# A helical minibinder on a DUF2017 domain: questions and answers

## The helical face of the target

Q: What surface does the binder cover?

A: The target is a DUF2017 domain-containing protein from Actinomycetes. The binder, an 85-residue minibinder, covers a broad face built mostly from helices, with a few loops at its edges. Greasy patches there sit among many charged groups, arginines especially. Structures and binding verdicts alike come from computed predictions of the interface, not from measurements.

Target sequence: MKPFRAARSGELVARLERAEAGILGLLLDQLEQLLTADLDDVGDDPVLGRLFPDGHRSDPELAADYRELTESSLRSAKGDDLAMVRASLPAEGGEVRLDADQAGAWLRTSNDLRLALGTRLDISEETEPPEEVAGEEDQQLAVYYWLTAVQGSLVDALVASRSGRR

Starting design: SIKEEVLDLYLEVNRFKKEKKNKYFNEIYFIENYFSQLLYSDDEKINFELTKKAFKEFIENVEDEEAKEFAKKILEKLEKVEEKA

In silico complex, binder last:
Amino acid sequence: MKPFRAARSGELVARLERAEAGILGLLLDQLEQLLTADLDDVGDDPVLGRLFPDGHRSDPELAADYRELTESSLRSAKGDDLAMVRASLPAEGGEVRLDADQAGAWLRTSNDLRLALGTRLDISEETEPPEEVAGEEDQQLAVYYWLTAVQGSLVDALVASRSGRR
Amino acid sequence: SIKEEVLDLYLEVNRFKKEKKNKYFNEIYFIENYFSQLLYSDDEKINFELTKKAFKEFIENVEDEEAKEFAKKILEKLEKVEEKA
């Protein structure tokens, strides 16, 4: 992968390998399934609880009110972001060129993907990148750190594009 | 502009996240989940309220004083941006 950078146009540009684009496409499919899942069918999935937090953990009644007000809006916004990322992802890899709205969607969607994967991997302060990829759990952990690098490069590029004004 | 100020604060949160790697993974996501909606939502008032509550919950539940001070600093800046909205 060539990491995100700020181009002269003001756009953010990266280059994905074919394998990387394929992995991201699969992750987007998994996230879409989570966003469209019937909550009655999945029960208390810890990923869904974190994607759609109650807003106030110390007061259950207040927490339920906030969730009722916000869940449909958040679900719709996450779905719109996901659709924008999918539309800007080259299926066979290559250049990714993002305007400001697309960069925002990538930033937010990559965060959701990291949350979903990291929750299932039980990511903590002590978690480290795998030294060798020797099985499914190491592969998923490597993908988590790859997403972290992608998001970090996007943040750095956004900061660089704005530093001349701030 | 209000959107530019919100974006700058959102990027500060993301840089803090990057510096801390996996520390506060869940707590920072909670903040980011609501904060990012300020960039694209037409309903700015509720998104300001939810974002402020996310920061307050972080401050209440996290024991690390450096992280608390960061969250307090961003919350103060966010409140000033809200006053302009």
């Amino acid at each position: 992968m060539k990491p995100f950078r700020a181009a002269r146009s003001g756009e953010l540009v990266a280059r994905l390998e074919r394998a990387e684009a394929g992995i991201l496409g699969l992750l987007l499919d998994q996230l879409e399934q989570l966003l469209t899942a019937d909550l009655d069918d999945v029960g208390d999935d810890p990923v869904l609880g974190r994607l759609f937090p109650d807003g106030h953990r110390s007061d259950p009644e207040l927490a339920a009110d906030y969730r009722e007000l916000t869940e449909s809006s958040l679900r719709s916004a996450k779905g719109d972001d996901l659709a924008m990322v999918r539309a800007s992802l080259p299926a066979e890899g290559g250049e990714v060129r993002l305007d400001a709205d697309q960069a925002g969607a990538w930033l937010r969607t990559s965060n959701d993907l990291r949350l979903a994967l990291g929750t299932r991997l039980d990511i903590s302060e002590e978690t480290e990148p795998p030294e060798e990829v020797a099985g499914e759990e190491d592969q998923q952990l490597a993908v988590y750190y790859w997403l972290t690098a992608v998001q970090g490069s996007l943040v750095d590029a956004l900061v660089a594009s704005r530093s001349g004004r701030r | 502009s209000i959107k530019e100020e919100v974006l700058d604060l959102y990027l500060e949160v993301n840089r803090f996240k990057k510096e801390k790697k996996n520390k506060y993974f869940n707590e920072i996501y909670f903040i980011e989940n609501y904060f990012s909606q300020l960039l694209y939502s037409d309903d700015e008032k509720i998104n300001f309220e939810l974002t402020k509550k996310a920061f307050k919950e972080f401050i209440e539940n996290v024991e690390d004083e450096e992280a608390k001070e960061f969250a307090k600093k961003i919350l103060e800046k966010l409140e000033k941006v809200e006053e302009k909205a």

Q: How does the starting design sit there?

A: Helix 1 of the binder runs along the target's Val155, Leu158 and Arg162. The loop after it reaches Ile123 and Tyr144, and helix 2 crosses Arg50, Pro53, Leu74 and Arg108. Helix 3 adds a contact with Tyr66. This is the first "best design so far"; each variant below is compared with whichever design holds that place.

## The middle of helices 1 and 2

Q: Should K17Y, in helix 1, together with E32L, in helix 2, be avoided?

A: Not necessarily; the pair is predicted to be neutral, and the best design so far stays. Lys17 hydrogen-bonds the target's Gln151 but sits near the like-charged Arg114; Tyr17 only grazes Arg114. Glu32 rests against Asn111, and Leu32 hardly does. Perhaps losing a polar contact and easing a charge clash cancel out.

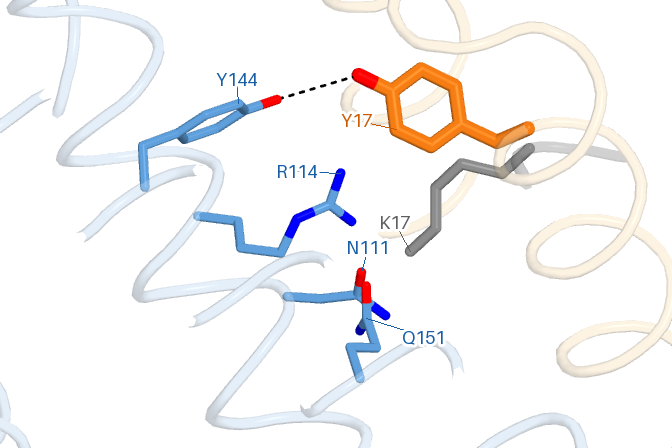
Close-up of K17Y with the old side chain in gray, the new one in orange and the target's Asn111, Arg114, Tyr144 and Gln151 in blue. Throughout, dashed lines are the polar contacts of just the one model drawn; a bond that most other predictions lack is treated as absent in the text.

Q: What happens to predicted binding in the F30D and N33S variant, with both mutations in helix 2?

A: It likely goes up, and this variant becomes the best design so far. Phe30 touches the target's Pro53, while Asp30 has no lasting contact. Asn33 hydrogen-bonds the backbone of Leu51 and the side chain of Lys78; Ser33 instead bonds the backbone of Arg50 and touches Pro53. A small polar residue may suit this stretch of backbone, but the two mutations can't be separated.

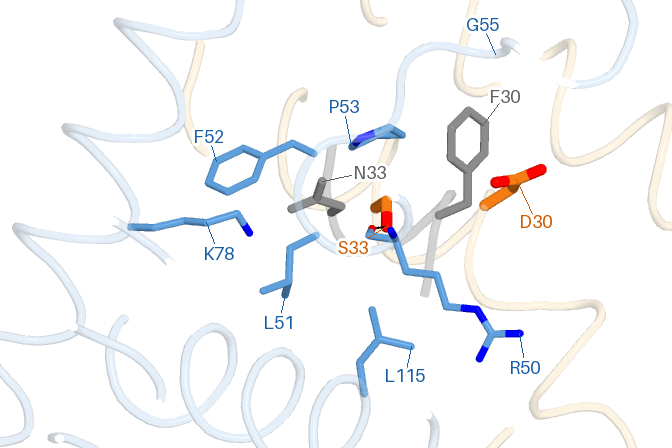
Close-up of N33S and F30D, with the target's Arg50, Leu51, Phe52, Pro53, Gly55, Lys78 and Leu115 drawn.

Q: Do Y29R and Y34D, both in helix 2, give this binder better predicted affinity for the target than the best design so far has?

A: No, poorer predicted affinity, so neither is kept. Tyr29 lies against the target's Arg50. Arg29 still touches it, but now as a like charge. Tyr34 gives up Pro53 and the backbone of Gly55, and Asp34 pairs with Arg57 instead. The repulsion at Arg50 is a likely cost, one the new charge pair doesn't appear to repay.

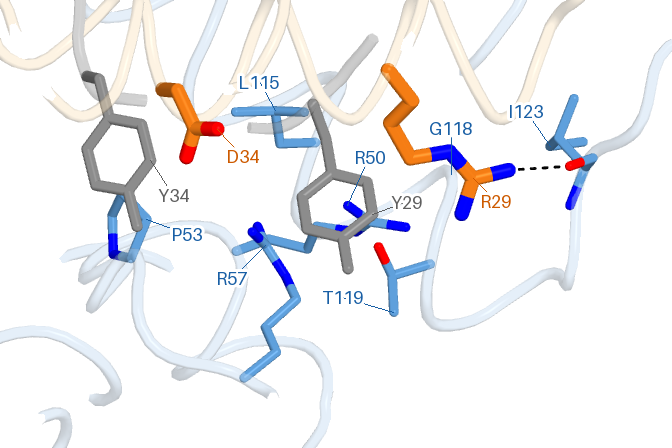
Close-up of Y29R and Y34D, with the target's Arg50, Pro53, Arg57, Leu115, Gly118, Thr119 and Ile123 drawn.

## From the loop to the Arg162 end

Q: Should N26D, in the loop, and E32D, in helix 2, be avoided?

A: Yes, predicted binding drops, and the best design so far stays. Asn26 hydrogen-bonds the target's Arg50 and the backbone of Ile123. Asp26 forms a salt bridge with Arg50 but loses the Ile123 bond. Glu32 bonds Asn111, which the shorter Asp32 barely reaches. The lost reach at 32 may matter, though the variant doesn't isolate it.

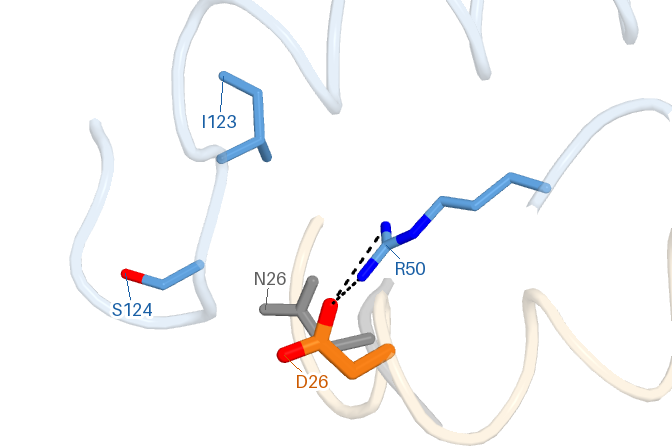
Close-up of N26D, with the target's Arg50, Ile123 and Ser124 drawn.

Q: What happens to predicted binding in the Y29S and Q37N variant, again in helix 2?

A: It likely stays put, so the best design so far is unchanged. Ser29 still touches the target's Arg50, as Tyr29 does, and Asn37 still rests on Leu74, as Gln37 does. Both replacements are smaller but uncharged, which may be why these contacts survive.

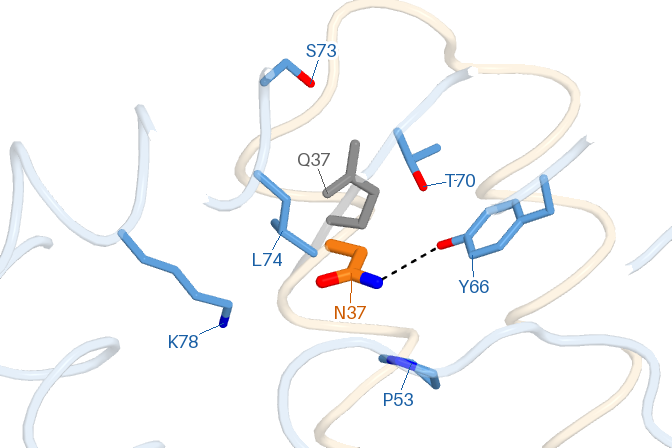
Close-up of Q37N, with the target's Pro53, Tyr66, Thr70, Ser73, Leu74 and Lys78 drawn.

Q: Do E4S and L11M, both in helix 1, give better predicted affinity than the best design so far has?

A: No, far poorer predicted affinity, and both are dropped. Glu4 forms a salt bridge with the target's Arg165; Ser4 keeps hydrogen bonds to Arg162 but has no charge to offer. Leu11 touches Leu158 and Val159, while Met11 touches Val155 and Leu158. The missing negative charge beside two arginines is a plausible cause, though L11M may contribute.

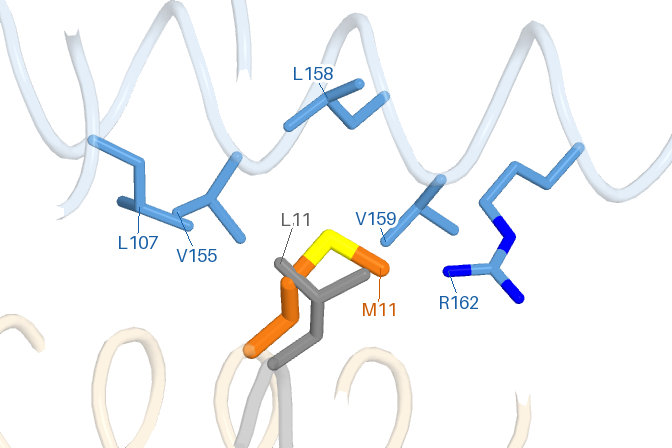
Close-up of L11M, with the target's Leu107, Val155, Leu158, Val159 and Arg162 drawn.

Q: Should Y34S, in helix 2, and E57K, in helix 3, be avoided?

A: No, the pair is predicted to boost binding, and it joins the best design so far. Tyr34 touches the target's Pro53 and bonds the backbone of Gly55, whereas Ser34 has no lasting contact. Position 57 has none before or after. The binder shifts, and Tyr10 gains contacts with Asn111 and Gln151. The contacts at the mutated sites don't explain the gain.

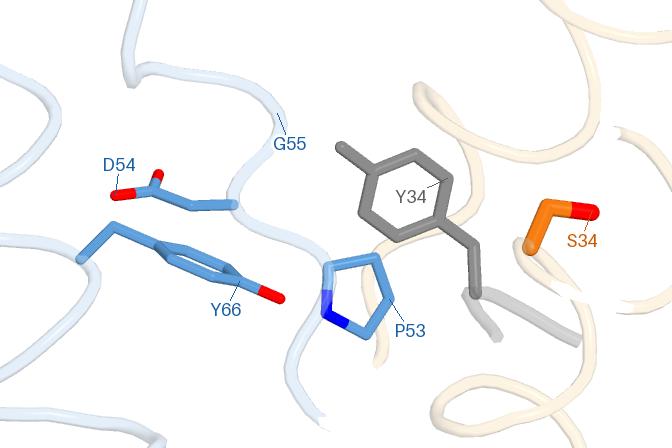
Close-up of Y34S, with the target's Pro53, Asp54, Gly55 and Tyr66 drawn.

## The loop and helix 2

Q: What happens to predicted binding in the N22L and S36Q variant, one mutation in the loop and one in helix 2?

A: It likely goes down, and the best design so far stays. Asn22 hydrogen-bonds the target's backbone at Glu125 and Thr127; Leu22 has no steady contact. Ser36 bonds Lys78, Asp112 and the backbone of Leu51, while Gln36 turns to Asn111, Asp112 and the backbone of Arg108. Leucine's side chain can't hydrogen-bond, a likely part of the loss.

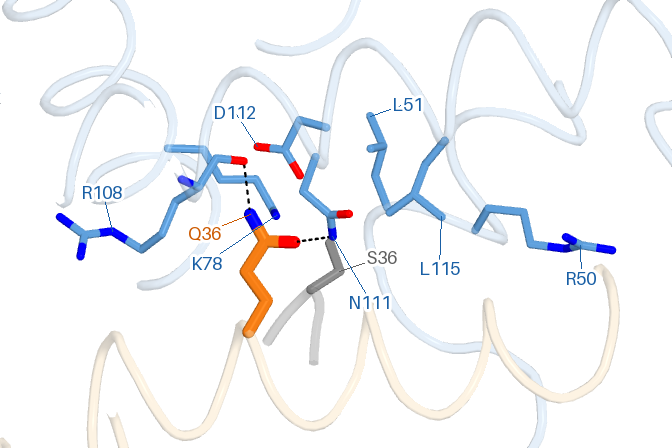
Close-up of S36Q, with the target's Arg50, Leu51, Lys78, Arg108, Asn111, Asp112 and Leu115 drawn.

Q: Do I28A and Q37N, both in helix 2, give better predicted affinity than the best design so far has?

A: No, poorer predicted affinity, so they aren't carried forward. Position 28 has no lasting target contact with either residue. Gln37 touches the target's Pro53 and Leu74; Asn37 keeps Leu74 and even gains hydrogen bonds to Lys78 and the backbone of Leu51. The binder shifts and Tyr10 loses contacts, but the contacts at the mutated sites don't account for the drop.

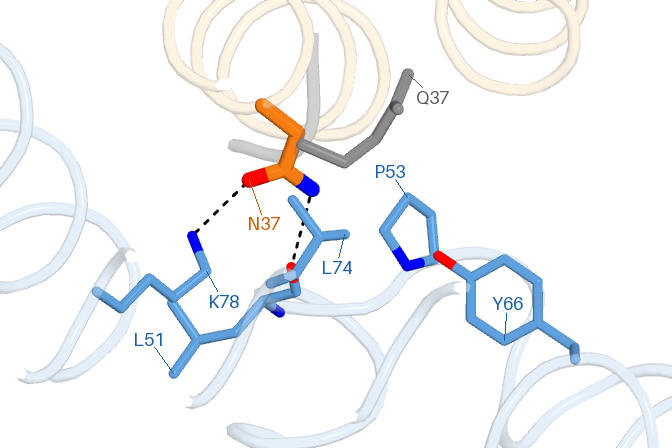
Close-up of Q37N, with the target's Leu51, Pro53, Tyr66, Leu74 and Lys78 drawn.

Q: Should K17Y, in helix 1, and Q37E, in helix 2, be avoided?

A: Yes, predicted binding drops, and the best design so far stays. Tyr17 loses the hydrogen bond Lys17 makes to the target's Gln151, and Glu37 keeps Leu74 but gives up Pro53. K17Y was neutral alongside E32L, so the trouble may lie with Q37E or with the changed setting; the binder also shifts.

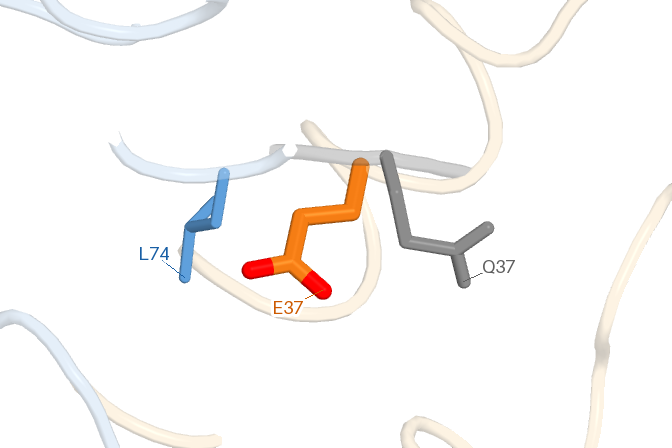
Close-up of Q37E, the old binder laid onto the new pose, with the target's Leu74 drawn.

Q: What happens to predicted binding in the E4Y and E32M variant, at helix 1 and helix 2?

A: It likely goes down, by a wide margin, and neither mutation is kept. Glu4 forms a salt bridge with the target's Arg162, and Glu32 forms one with Arg114. The prediction can't place this variant reliably, so its new contacts can't be read. Removing two negative charges that face arginines is a reasonable suspect.

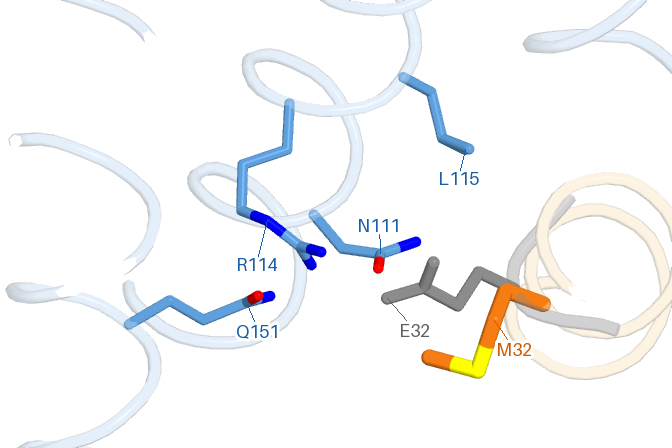
Close-up of E32M, with the target's Asn111, Arg114, Leu115 and Gln151 drawn.

Q: Do Y29E, in helix 2, and L50S, in helix 3, give better predicted affinity than the best design so far has?

A: No, far poorer predicted affinity, so the best design so far stays. Tyr29 now lies against the target's Arg50, Leu115 and Gly118 and bonds Thr119. Glu29 swaps all that for a salt bridge with Arg114. Leu50 gives up Pro53 and Gly55, and Ser50 bonds Asp54. Both sites lose greasy contact, which may outweigh the polar gains.

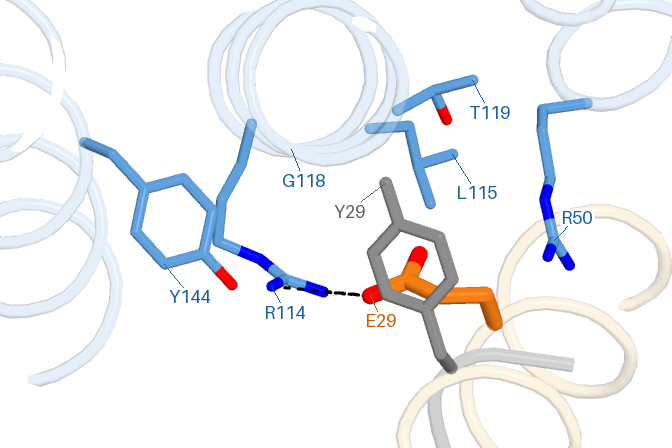
Close-up of Y29E, with the target's Arg50, Arg114, Leu115, Gly118, Thr119 and Tyr144 drawn.

## Around Leu107, Arg50 and Arg108

Q: Should Y10W, in helix 1, and Y29S, in helix 2, be avoided?

A: Yes, predicted binding drops, and neither is kept. Trp10 still rests on the target's Leu107 and Asn111 but loses Tyr10's hydrogen bonds to Asn111 and Gln151. Ser29 keeps only Arg50. Y29S was neutral earlier, beside Q37N; Tyr29 has more contacts in the present best design, so there may be more to lose.

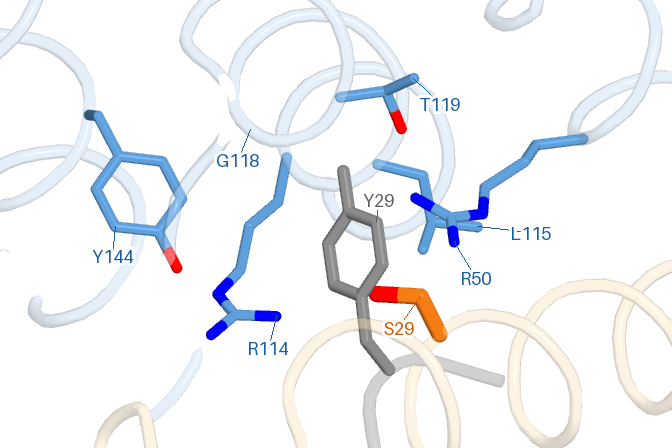
Close-up of Y29S, with the target's Arg50, Arg114, Leu115, Gly118, Thr119 and Tyr144 drawn.

Q: What happens to predicted binding in the N14L and D30S variant, at helix 1 and helix 2?

A: It likely goes down, and far down, so the best design so far stays. Leu14 keeps the target's Val155 and adds Leu107. Asp30, which forms a salt bridge with Arg50, becomes Ser30, with no lasting contact. The lost charge pair is the likelier culprit, though the binder also shifts.

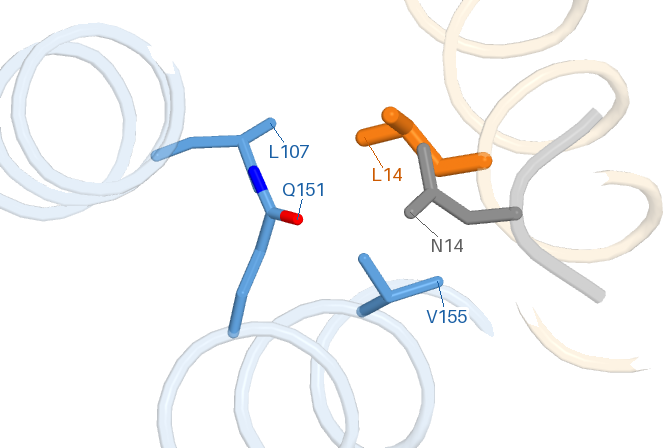
Close-up of N14L, with the target's Leu107, Gln151 and Val155 drawn.

Q: Do Y29K and F35Y, both in helix 2, give better predicted affinity than the best design so far has?

A: No, far poorer predicted affinity, and both are dropped. Lys29 touches only the target's Arg50, a like charge, and loses Tyr29's contacts with Leu115, Gly118 and Thr119. Phe35 hardly meets Asn111, and Tyr35 has no steady contact. Trading an aromatic ring for a positive charge beside an arginine probably hurts.

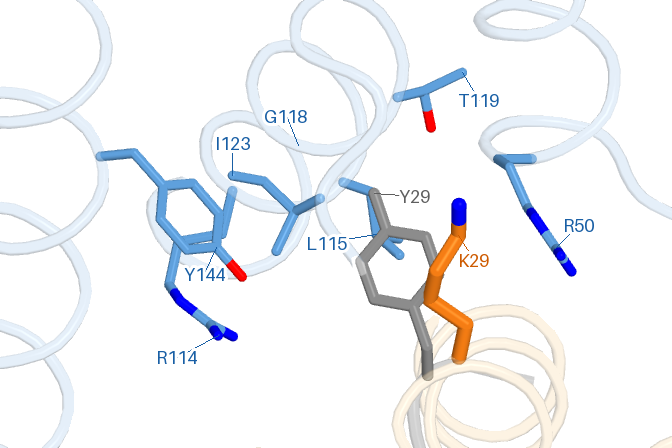
Close-up of Y29K, with the target's Arg50, Arg114, Leu115, Gly118, Thr119, Ile123 and Tyr144 drawn.

Q: Should Y40R, in helix 2, and N47S, in helix 3, be avoided?

A: Yes, predicted binding drops, and the best design so far stays. Tyr40 spreads over the target's Leu74, Ala77, Lys78, Asp81 and Arg108 and bonds Asp112. Arg40 gains a salt bridge with Asp81 but loses several of those contacts and sits near Arg108, a like charge that may work against it. Position 47 has little contact either way.

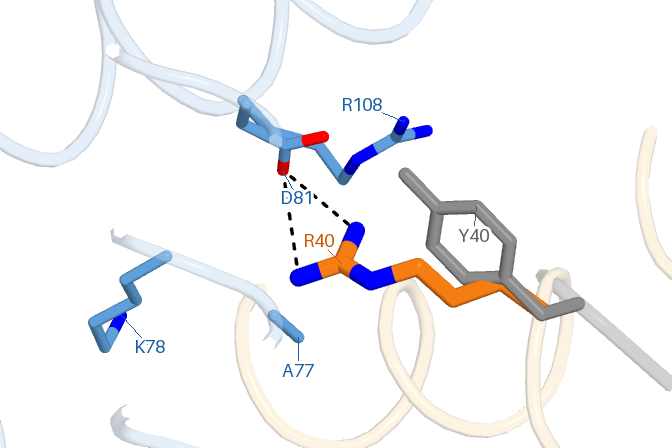
Close-up of Y40R, the old binder laid onto the new pose, with the target's Ala77, Lys78, Asp81 and Arg108 drawn.

Q: What happens to predicted binding in the E4D and N14L variant, with both mutations in helix 1?

A: It likely goes up, and this variant becomes the best design so far. Asp4 keeps both the salt bridge and the backbone hydrogen bond to the target's Arg162. Leu14 holds Val155 and adds Leu107, a greasy match that plausibly helps. The binder shifts too, so the credit stays shared.

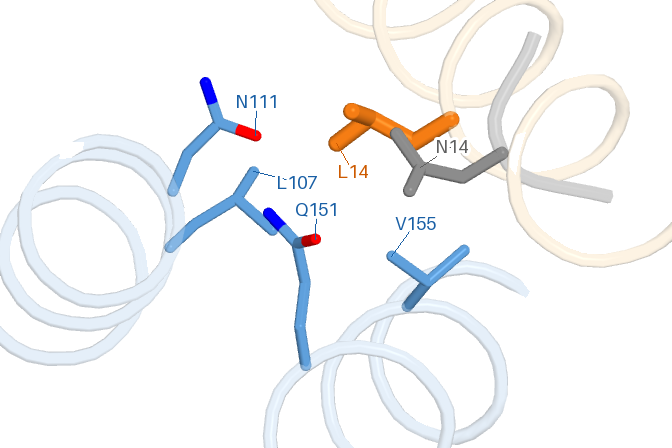
Close-up of N14L, with the target's Leu107, Asn111, Gln151 and Val155 drawn.

## The whole interface

Q: Which design is the overall best?

A: The last variant is. It carries E4D, N14L, F30D, N33S, Y34S and E57K, and is predicted to bind far better than the starting design.

Final design: SIKDEVLDLYLEVLRFKKEKKNKYFNEIYDIESSFSQLLYSDDEKINFELTKKAFKKFIENVEDEEAKEFAKKILEKLEKVEEKA

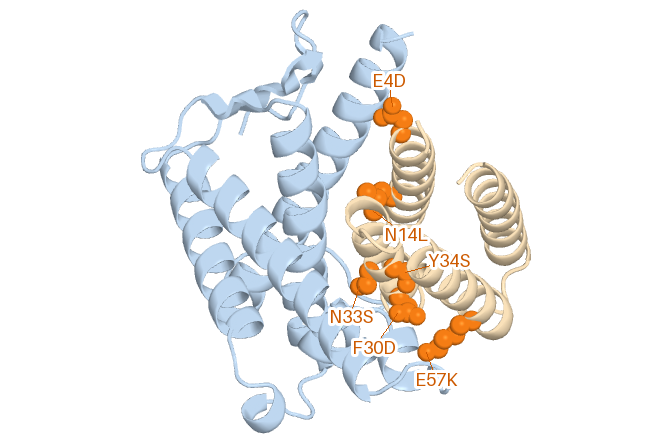
The whole final complex, with the target in pale blue, the binder in pale orange and the side chains that differ from the start as orange spheres.

Q: What does this target want from a binder?

A: The predictions favor an acid at position 4, facing the target's Arg162: both variants without one fall far behind, though each carries a second mutation. Nearby, leucines at 11 and 14 suit the greasy strip of Leu107, Val155 and Leu158. Leu14 appears in one losing variant as well, but there Asp30 is lost too.

In helix 2, an aromatic residue at 29 looks safest beside Arg50 and Leu115. Every charged replacement there does worse, always with a partner mutation, while serine is neutral once and worse once. Tyrosine at 40 is favored over arginine, and small serines at 33 and 34 are tolerated or better. Glutamine at 37 is a sound default, since its replacements are neutral at best. In the loop, polar Asn22 and Asn26 are the safer choices.

What to avoid, on these predictions, is added positive charge near Arg50 or Arg108, and the loss of acids that face arginines. A new salt bridge alone is no guarantee: several variants gain one and still do worse. Because every variant pairs two mutations, these lessons are leads to test, not settled rules.